# Redesigning a nanobody against a BTB domain, one variant at a time

The target is a BTB domain-containing protein from Pooideae, the grass subfamily that includes wheat and barley. The binder is a nanobody, a single antibody domain that grips mainly with three loops, CDR1 to CDR3. Every structure and every binding outcome here was computed, not measured.

Target: MDAEVFKTLLQFIYTDSLPLVEEATTAEKLLFAADRYRLDKLKLACEEALCRHVSMDSVVVTLVLAERHSCPVLRGACMRFLSSPGNLEAVVASDGFDLLKTGSPSALLQLVVNKVMRQEQ

Starting nanobody: QVQLQESGGGLVQAGGSLRLSCAASGTNVFYHSMGWYRQAPGKQREWVAGIRPLGETDYADFVKGRFTISRDNAKNTVFLQMNSLKPEDTAVYYCNRVRWRTREADEPWGKGTQVTVSS

Predicted structure:
Amino acid sequence: MDAEVFKTLLQFIYTDSLPLVEEATTAEKLLFAADRYRLDKLKLACEEALCRHVSMDSVVVTLVLAERHSCPVLRGACMRFLSSPGNLEAVVASDGFDLLKTGSPSALLQLVVNKVMRQEQ
Amino acid sequence: QVQLQESGGGLVQAGGSLRLSCAASGTNVFYHSMGWYRQAPGKQREWVAGIRPLGETDYADFVKGRFTISRDNAKNTVFLQMNSLKPEDTAVYYCNRVRWRTREADEPWGKGTQVTVSS
Repeated sequence: MDAEVFKTLLQFIYTDSLPLVEEATTAEKLLFAADRYRLDKLKLACEEALCRHVSMDSVVVTLVLAERHSCPVLRGACMRFLSSPGNLEAVVASDGFDLLKTGSPSALLQLVVNKVMRQEQ
Repeated sequence: QVQLQESGGGLVQAGGSLRLSCAASGTNVFYHSMGWYRQAPGKQREWVAGIRPLGETDYADFVKGRFTISRDNAKNTVFLQMNSLKPEDTAVYYCNRVRWRTREADEPWGKGTQVTVSS
């Protein structure tokens, strides 16, 4: 158990004050805890922190997390990022493709279908 | 640019332990599969251990049960805890990002860290 995550969870419960969540790995752990304990305000704060970290480096892991924890705002940010020109192709060519296939297959299918339908115009 | 700096090697007696570190810059170890490899004199570089972004680990059969891969995301560092060391473990050890299914590593490699196990 991560003591810093537990302390942050308790501070939110006691104070109803949203923590400053700057680090992606801390945001990920808090998102899991907030989802498990149904702390909707905290979950959204963690989701917003993870949105700020969406990049070529982070997008596949972030998308898989968003689907695992039912985070539609975060999922949307990832899908918009991957829809930008060149980004899906770069992910397919990267070490992230295997995780994308196994972790978010429906999202991958939608991205591919959308790309194909655009080319047929 | 991705840069990887291995450290923690040294000379140790058989049965001893060492912990290797791989400090990364230009990439975040949390978002990639990371691996350790080793190269003994006159041999090809070989896969030792790997860790996926969401925590799954895998090990080569010759180290299973003796070595443990881990990471500290706040320090952007990957570790290899090596216990019950044997003279056969003598090699230069390297870390890298890895394509999980093929165990292929990225280019370029770091300098590595020498591990020497005496009998």

Numbering runs sequentially along each chain, so it will not match standard antibody schemes.

## The site

The nanobody sat on a helical surface of the target that mixes acids (Glu28, Asp57, Asp95, Asp98) with greasy residues (Val61, Leu65, Leu99). In CDR1, Phe30 and Tyr31 packed around Val61, while His32 hydrogen-bonded to Asp57 and Asp95. In CDR2, Arg52 formed a salt bridge with Asp98, and Pro53 lay against Val61 and Leu99. In CDR3, Arg97 paired with Asp95, and Arg99 reached the backbone of Ala93 and Ser94.

Each variant was compared with the reference, the best design so far, and replaced it only if predicted to bind better.

## Phenylalanine 30 to glutamate, proline 53 to isoleucine

Phe30 packed on the target's Glu28 and Val61, and Pro53 on Val61 and Leu99. Both mutations fell on the greasy part of the site.

The pair was predicted to hurt binding badly, and the reference stayed. The model could not place the variant reliably, so there were no new contacts to read. Glutamate 30 probably met repulsion from Glu28.

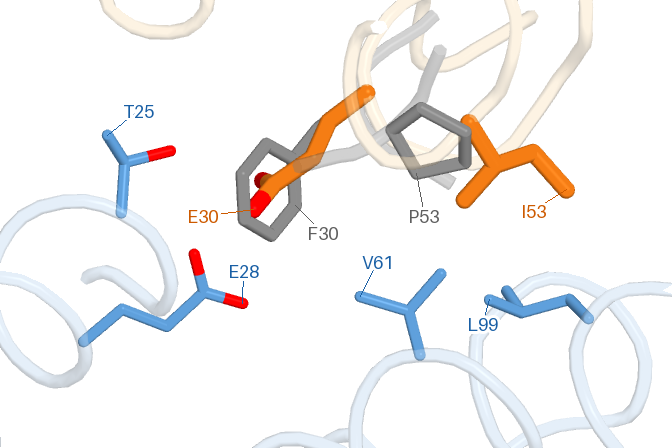
Phenylalanine 30 to glutamate and proline 53 to isoleucine, near target residues Glu28, Val61 and Leu99, with the old side chains in gray, the new ones in orange and the target in blue. These views use one predicted model apiece and draw its polar contacts as dashes; some don't hold up in repeat predictions, and the text doesn't count them.

## Tyrosine 31 to asparagine, arginine 97 to isoleucine

Tyr31 packed on Asp57, Ser58 and Val61 of the target. Arg97 held its salt bridge with Asp95.

Together these mutations appeared to impair predicted binding severely, so the reference was kept. No dependable pose emerged. Asparagine has no aromatic ring and isoleucine no charge, so both original interactions were probably lost.

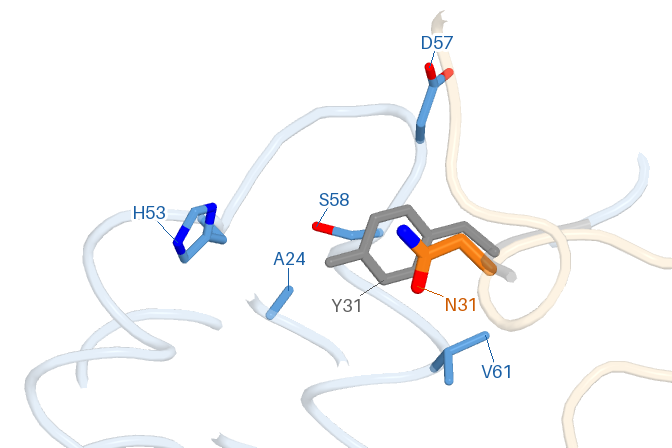
Tyrosine 31 to asparagine, beside target residues Asp57, Ser58 and Val61.

## Phenylalanine 30 to tyrosine, arginine 52 to alanine

Phe30 still packed on Glu28 and Val61, and Arg52 paired with Asp98. One mutation kept an aromatic ring; the other removed a charge.

When the pair was modeled, the complex was essentially unaffected, and the reference did not change. Tyr30 made only light contact with Thr25, Glu28, Val61 and Leu65, and Ala52 held nothing steadily. The backbone of the binder's Trp100 gained a hydrogen bond to Asp98, which may have offset the lost salt bridge.

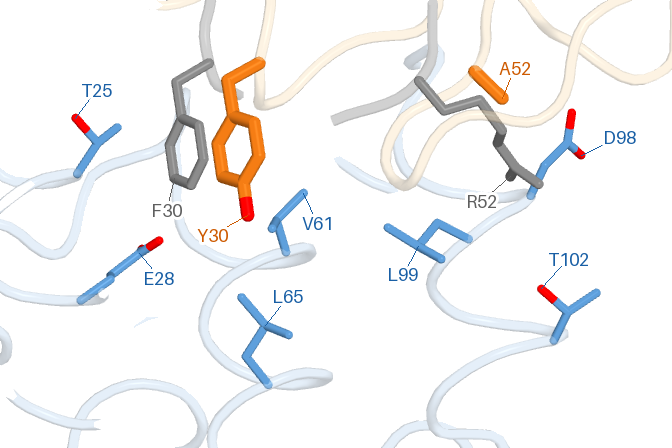
Phenylalanine 30 to tyrosine and arginine 52 to alanine, near target residues Glu28, Val61 and Asp98.

## Phenylalanine 30 to asparagine, serine 33 to tyrosine

Here Phe30 gave way to a small polar residue, while Ser33, which only grazed Asp95, became much larger.

With both mutations introduced, binding was expected to weaken, and the reference stood. Asn30 kept just a slight touch on Val61, Tyr33 gained nothing beyond the old graze, and Arg99 no longer packed on Asp95. Asparagine probably offered too little surface to replace the phenylalanine ring.

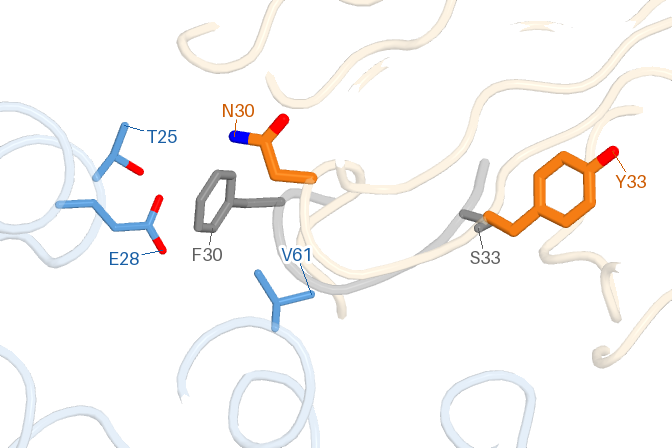
Phenylalanine 30 to asparagine and serine 33 to tyrosine, near target residues Thr25, Glu28 and Val61.

## Arginine 52 to leucine, arginine 101 to alanine

Both arginines faced Asp98: Arg52 through a salt bridge, Arg101 through a glancing contact.

The variant was predicted to be a far looser binder than the reference, which remained in place. The pose was too uncertain to interpret. Removing two positive charges near an acid is a plausible cause, though the pair cannot say which mattered more.

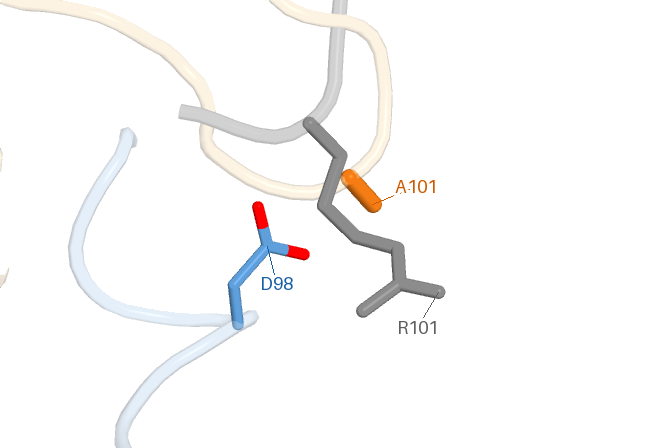
Arginine 101 to alanine, beside target residue Asp98.

## Tyrosine 31 to serine, histidine 32 to arginine

Tyr31 packed on Asp57, Ser58 and Val61. Its neighbor His32 hydrogen-bonded to Asp57 and Asp95 and packed on both.

The double change was predicted to be strongly harmful to binding; the reference held. Again the model settled on no trustworthy arrangement. Serine is too small to fill tyrosine's place, and the positive charge of Arg32, though near two acids, evidently did not rescue the pair.

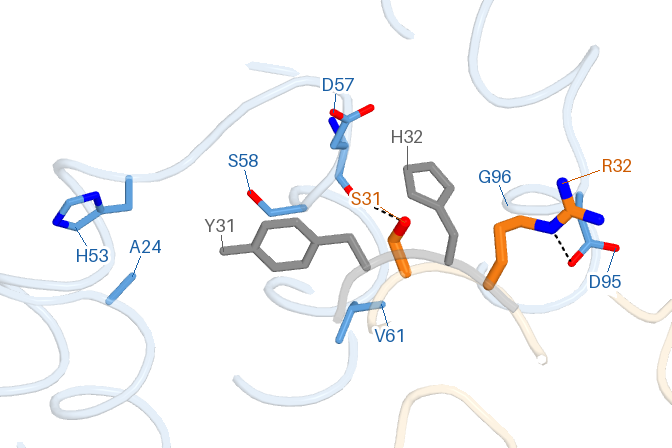
Tyrosine 31 to serine and histidine 32 to arginine, near target residues Asp57, Ser58, Val61 and Asp95.

## Arginine 52 to lysine, arginine 97 to tyrosine

Arg52 paired with Asp98 and Arg97 with Asp95. The first mutation kept the positive charge; the second gave it up for an aromatic ring.

This combination appeared to impair predicted binding, leaving the reference as it was. Lys52 preserved the salt bridge, but Tyr97 found no steady partner. His32 lost its hydrogen bond to Asp95, and Arg99 lost its bonds to the backbone of Ala93 and Ser94. New packing by Phe30 on Leu65 and Leu54 on Val64 did not compensate. An uncharged residue facing Asp95 may be part of the reason.

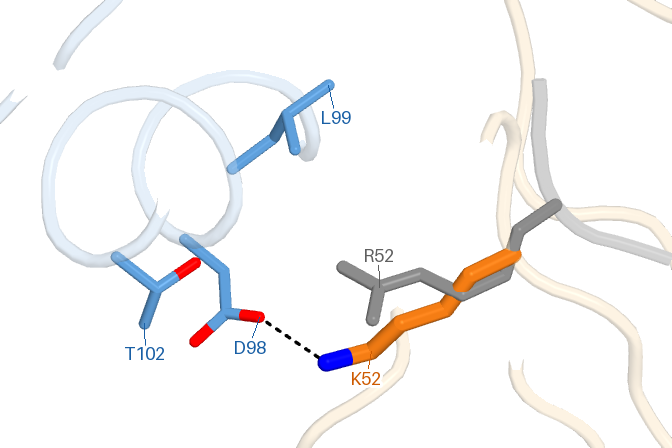
Arginine 52 to lysine, near target residues Asp98, Leu99 and Thr102.

## Tyrosine 31 to arginine, proline 53 to leucine

Tyr31 still covered Asp57, Ser58 and Val61, with Pro53 against Val61 and Leu99.

When modeled, the complex was predicted to be heavily destabilized, and the reference was retained. The new side chains had no reliable position. Arg31 could in principle attract Asp57, but charge seems a poor substitute for tyrosine's ring here.

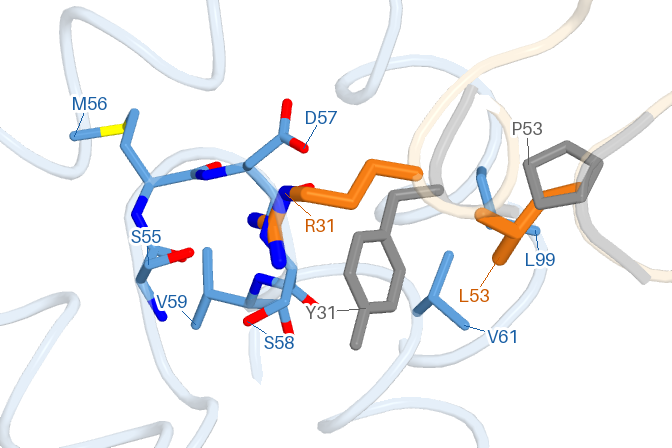
Tyrosine 31 to arginine and proline 53 to leucine, laid onto the earlier design's pose near target residues Asp57, Ser58, Val61 and Leu99.

## Phenylalanine 30 to arginine, arginine 101 to serine

Phe30 packed on Glu28 and Val61, and Arg101 merely grazed Asp98. One mutation added a positive charge, and the other removed one.

With these two introduced, binding was expected to improve, and the variant became the new reference. Arg30 formed a salt bridge with Glu28. Ser101 hydrogen-bonded to Asp98 through both backbone and side chain, and the Trp100 backbone bonded to Asp98 too. Opposite charges at position 30 probably helped, but the two mutations were not tested apart.

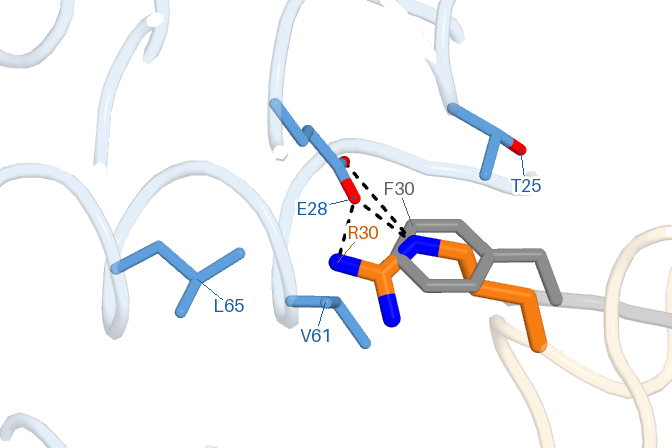
Phenylalanine 30 to arginine, near target residues Glu28, Val61 and Leu65.

## Leucine 54 to phenylalanine, arginine 99 to tyrosine

In the new reference, Leu54 packed on Val64 and Leu65, and the Arg99 side chain hydrogen-bonded to the backbone of Ala93 and Ser94.

The variant was predicted to bind tighter than the reference and took its place. Phe54 spread across Val61, Val64, Arg68 and Leu99. Tyr99 kept the bond to Ala93's backbone and packed on Ser94 and Asp95, while the Asn28 backbone bonded to Asp57. The larger ring at 54 probably covered more greasy surface.

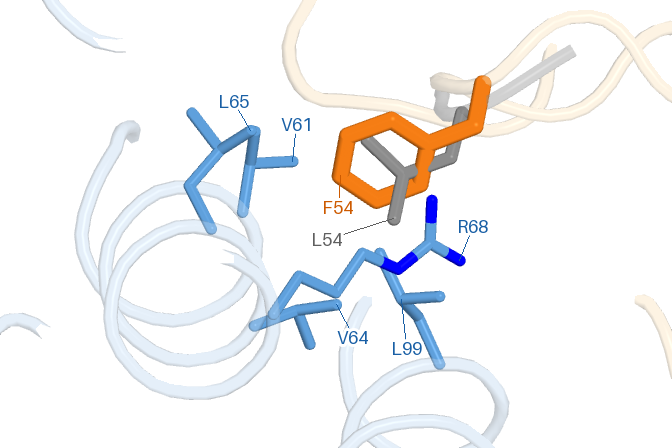
Leucine 54 to phenylalanine, near target residues Val61, Val64, Arg68 and Leu99.

## Tyrosine 31 to glutamate, arginine 52 to lysine

Tyr31 kept its usual contacts. Arg52 now only skimmed Asp98, Leu99 and Thr102.

The change was predicted to hurt binding greatly, so the reference carried on. The model gave no usable pose. Glutamate 31 would bring a negative charge toward Asp57, a likely source of repulsion.

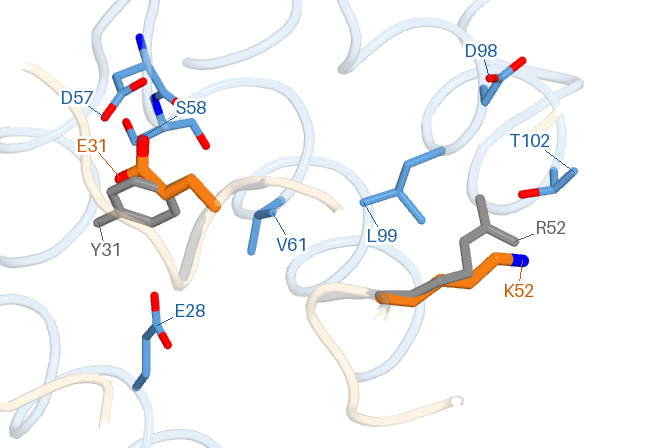
Tyrosine 31 to glutamate and arginine 52 to lysine, laid onto the earlier design's pose near target residues Asp57, Val61 and Asp98.

## Tyrosine 31 to tryptophan, arginine 97 to leucine

This time position 31 kept an aromatic side chain, but a bulkier one. Arg97, by now packing on Asp95, lost its charge.

The pair appeared to impair predicted binding drastically, and the reference was unchanged. With no firm pose, the contacts cannot explain why; tryptophan's extra bulk and the lost charge are both candidates.

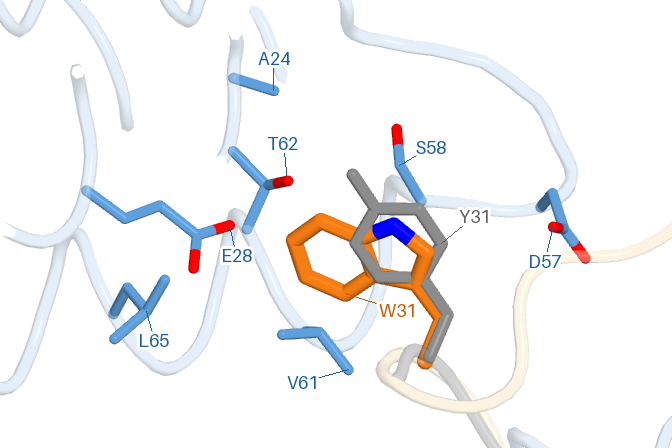
Tyrosine 31 to tryptophan, laid onto the earlier design's pose near target residues Asp57, Ser58 and Val61.

## Asparagine 28 to aspartate, serine 33 to arginine

Asn28 hydrogen-bonded to Asp57 through its backbone, and Ser33 lightly touched Asp95.

When both were modeled, the complex was predicted to be strongly destabilized, and the reference stayed. Its geometry was unresolved. Aspartate 28 probably suffered from the like charge of Asp57.

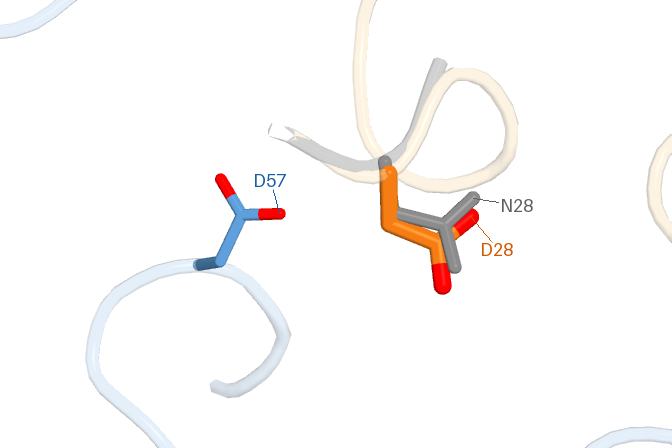
Asparagine 28 to aspartate, beside target residue Asp57.

## Tyrosine 31 to isoleucine, tyrosine 99 to asparagine

Tyr31 packed on Asp57, Ser58 and Val61; Tyr99 bonded to Ala93's backbone and packed on Ser94 and Asp95. Both mutations removed a ring.

With them in place, binding was expected to weaken greatly, and the reference was kept. No contacts could be assigned with confidence, but losing two aromatic surfaces at once is a reasonable explanation.

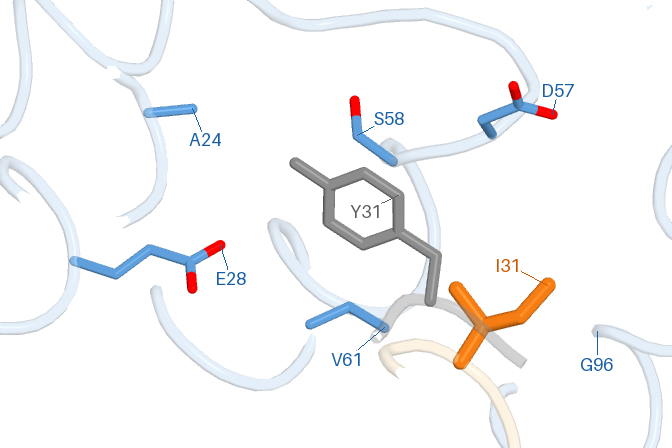
Tyrosine 31 to isoleucine, near target residues Asp57, Ser58 and Val61.

## Asparagine 28 to histidine, aspartate 106 to leucine

The Asn28 backbone bonded to Asp57. The binder's Asp106 sat close to the target's Asp95, two like charges together.

The variant was predicted to be a tighter binder than the reference and replaced it. His28 kept the same backbone bond, so the contacts show no clear gain there. Leu106 packed on Asp95, and relief from repulsion probably helped.

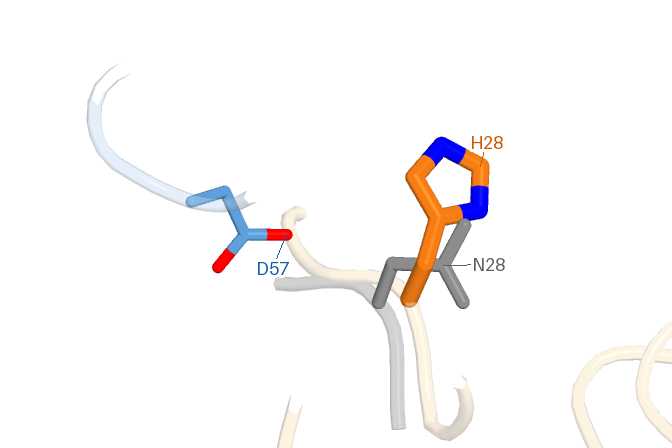
Asparagine 28 to histidine, beside target residue Asp57.

## Arginine 30 to threonine, tyrosine 99 to glycine

Arg30 held its salt bridge with Glu28, and Tyr99 packed on Ser94 and Asp95.

The change was predicted to be very damaging to binding, and the reference survived. Thr30 barely met Glu28 and Val61, and Gly99 held nothing steadily. Trp100 lost its contacts with Asp98, as did the Ser101 backbone. New salt bridges from Arg52 to Asp98 and Arg97 to Asp95 did not make up for this. Losing a charge and a ring together is the likely reason.

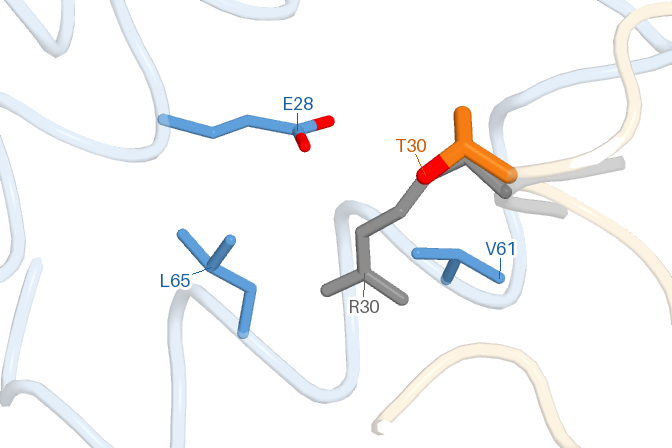
Arginine 30 to threonine, near target residues Glu28, Val61 and Leu65.

## Phenylalanine 54 to tyrosine, tyrosine 99 to leucine

Phe54 packed on Val61, Val64, Leu65, Arg68 and Leu99, with Tyr99 on Ser94 and Asp95.

These mutations appeared to impair predicted binding severely; the reference remained. Yet Tyr54 gained hydrogen bonds to the backbone of Val61 and Leu65, and Leu99 of the binder packed on Asp95 and Asp98. Against that, Tyr54 no longer packed on the target's Leu99, and Thr27, His28 and His32 all lost hydrogen bonds to Asp57. The contacts do not fully explain so large a drop.

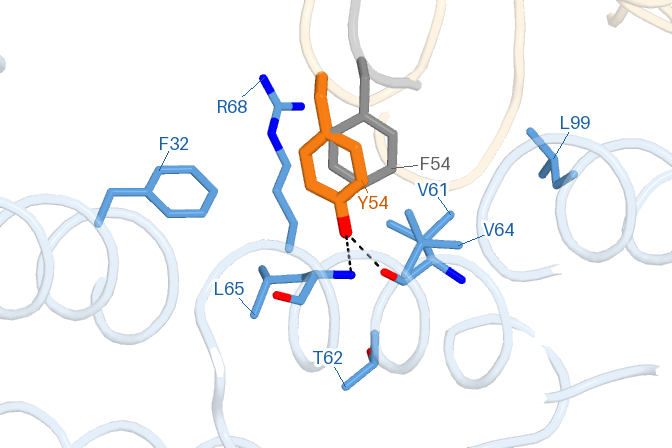
Phenylalanine 54 to tyrosine, near target residues Val61, Leu65, Arg68 and Leu99.

## Threonine 27 to valine, arginine 52 to phenylalanine

Thr27 hydrogen-bonded to Asp57, and Arg52 lightly touched Asp98, Leu99 and Thr102.

When the pair was modeled, the complex was predicted to be destabilized, and the reference was not replaced. Phe52 packed on Leu99 and Thr102, but Val27 had no steady contact, and His28 and His32 lost their hydrogen bonds to Asp57. Valine cannot form the side-chain hydrogen bond that threonine can, which probably contributed.

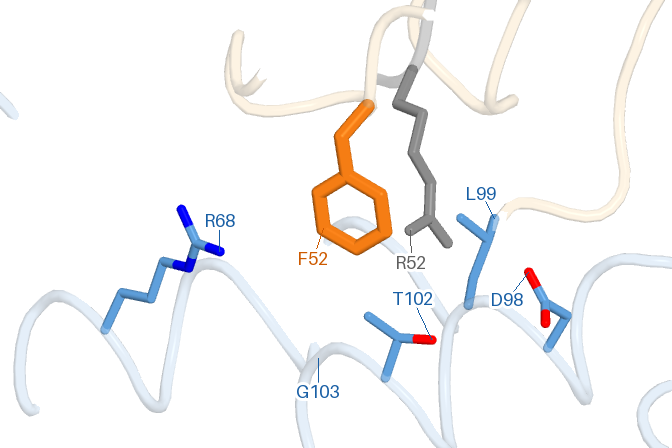
Arginine 52 to phenylalanine, near target residues Asp98, Leu99 and Thr102.

## The final design

The best design was the variant that introduced His28 and Leu106, which also carried Arg30, Phe54, Tyr99 and Ser101. It was predicted to bind far better than the starting nanobody.

Final nanobody: QVQLQESGGGLVQAGGSLRLSCAASGTHVRYHSMGWYRQAPGKQREWVAGIRPFGETDYADFVKGRFTISRDNAKNTVFLQMNSLKPEDTAVYYCNRVYWSTREALEPWGKGTQVTVSS

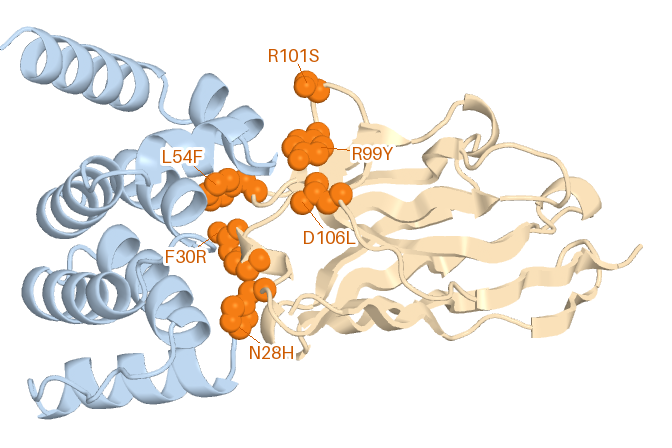
The whole final complex, with the target in pale blue, the nanobody in pale orange and the side chains that differ from the start as orange spheres.

## What this target wants from a binder

The predictions favor a binder that answers the target's acids with positive charge or hydrogen bonds and covers its greasy patch with rings. Tyr31 looks central: asparagine, serine, arginine, glutamate, tryptophan and isoleucine all fared far worse there, though always alongside a second mutation. At position 30, arginine suits Glu28; tyrosine was tolerated, while glutamate, asparagine and threonine came with losses.

Around Val61 and Leu99, the predictions favor phenylalanine at 54 and proline at 53. Near Asp57, they favor keeping Thr27 and His32 as hydrogen-bonding partners and avoiding acids at 28. Near Asp95, they favor tyrosine at 99, arginine at 97 and an uncharged residue, such as leucine, at 106. At Asp98, serine at 101 fits well. Position 52 is less clear: alanine cost nothing in one pairing, while leucine, lysine and phenylalanine each appeared in weaker variants.

The main things to avoid are added negative charge facing these acids and the loss of the ring at 31 or 99. Since mutations came in pairs, the share owed to each one remains uncertain.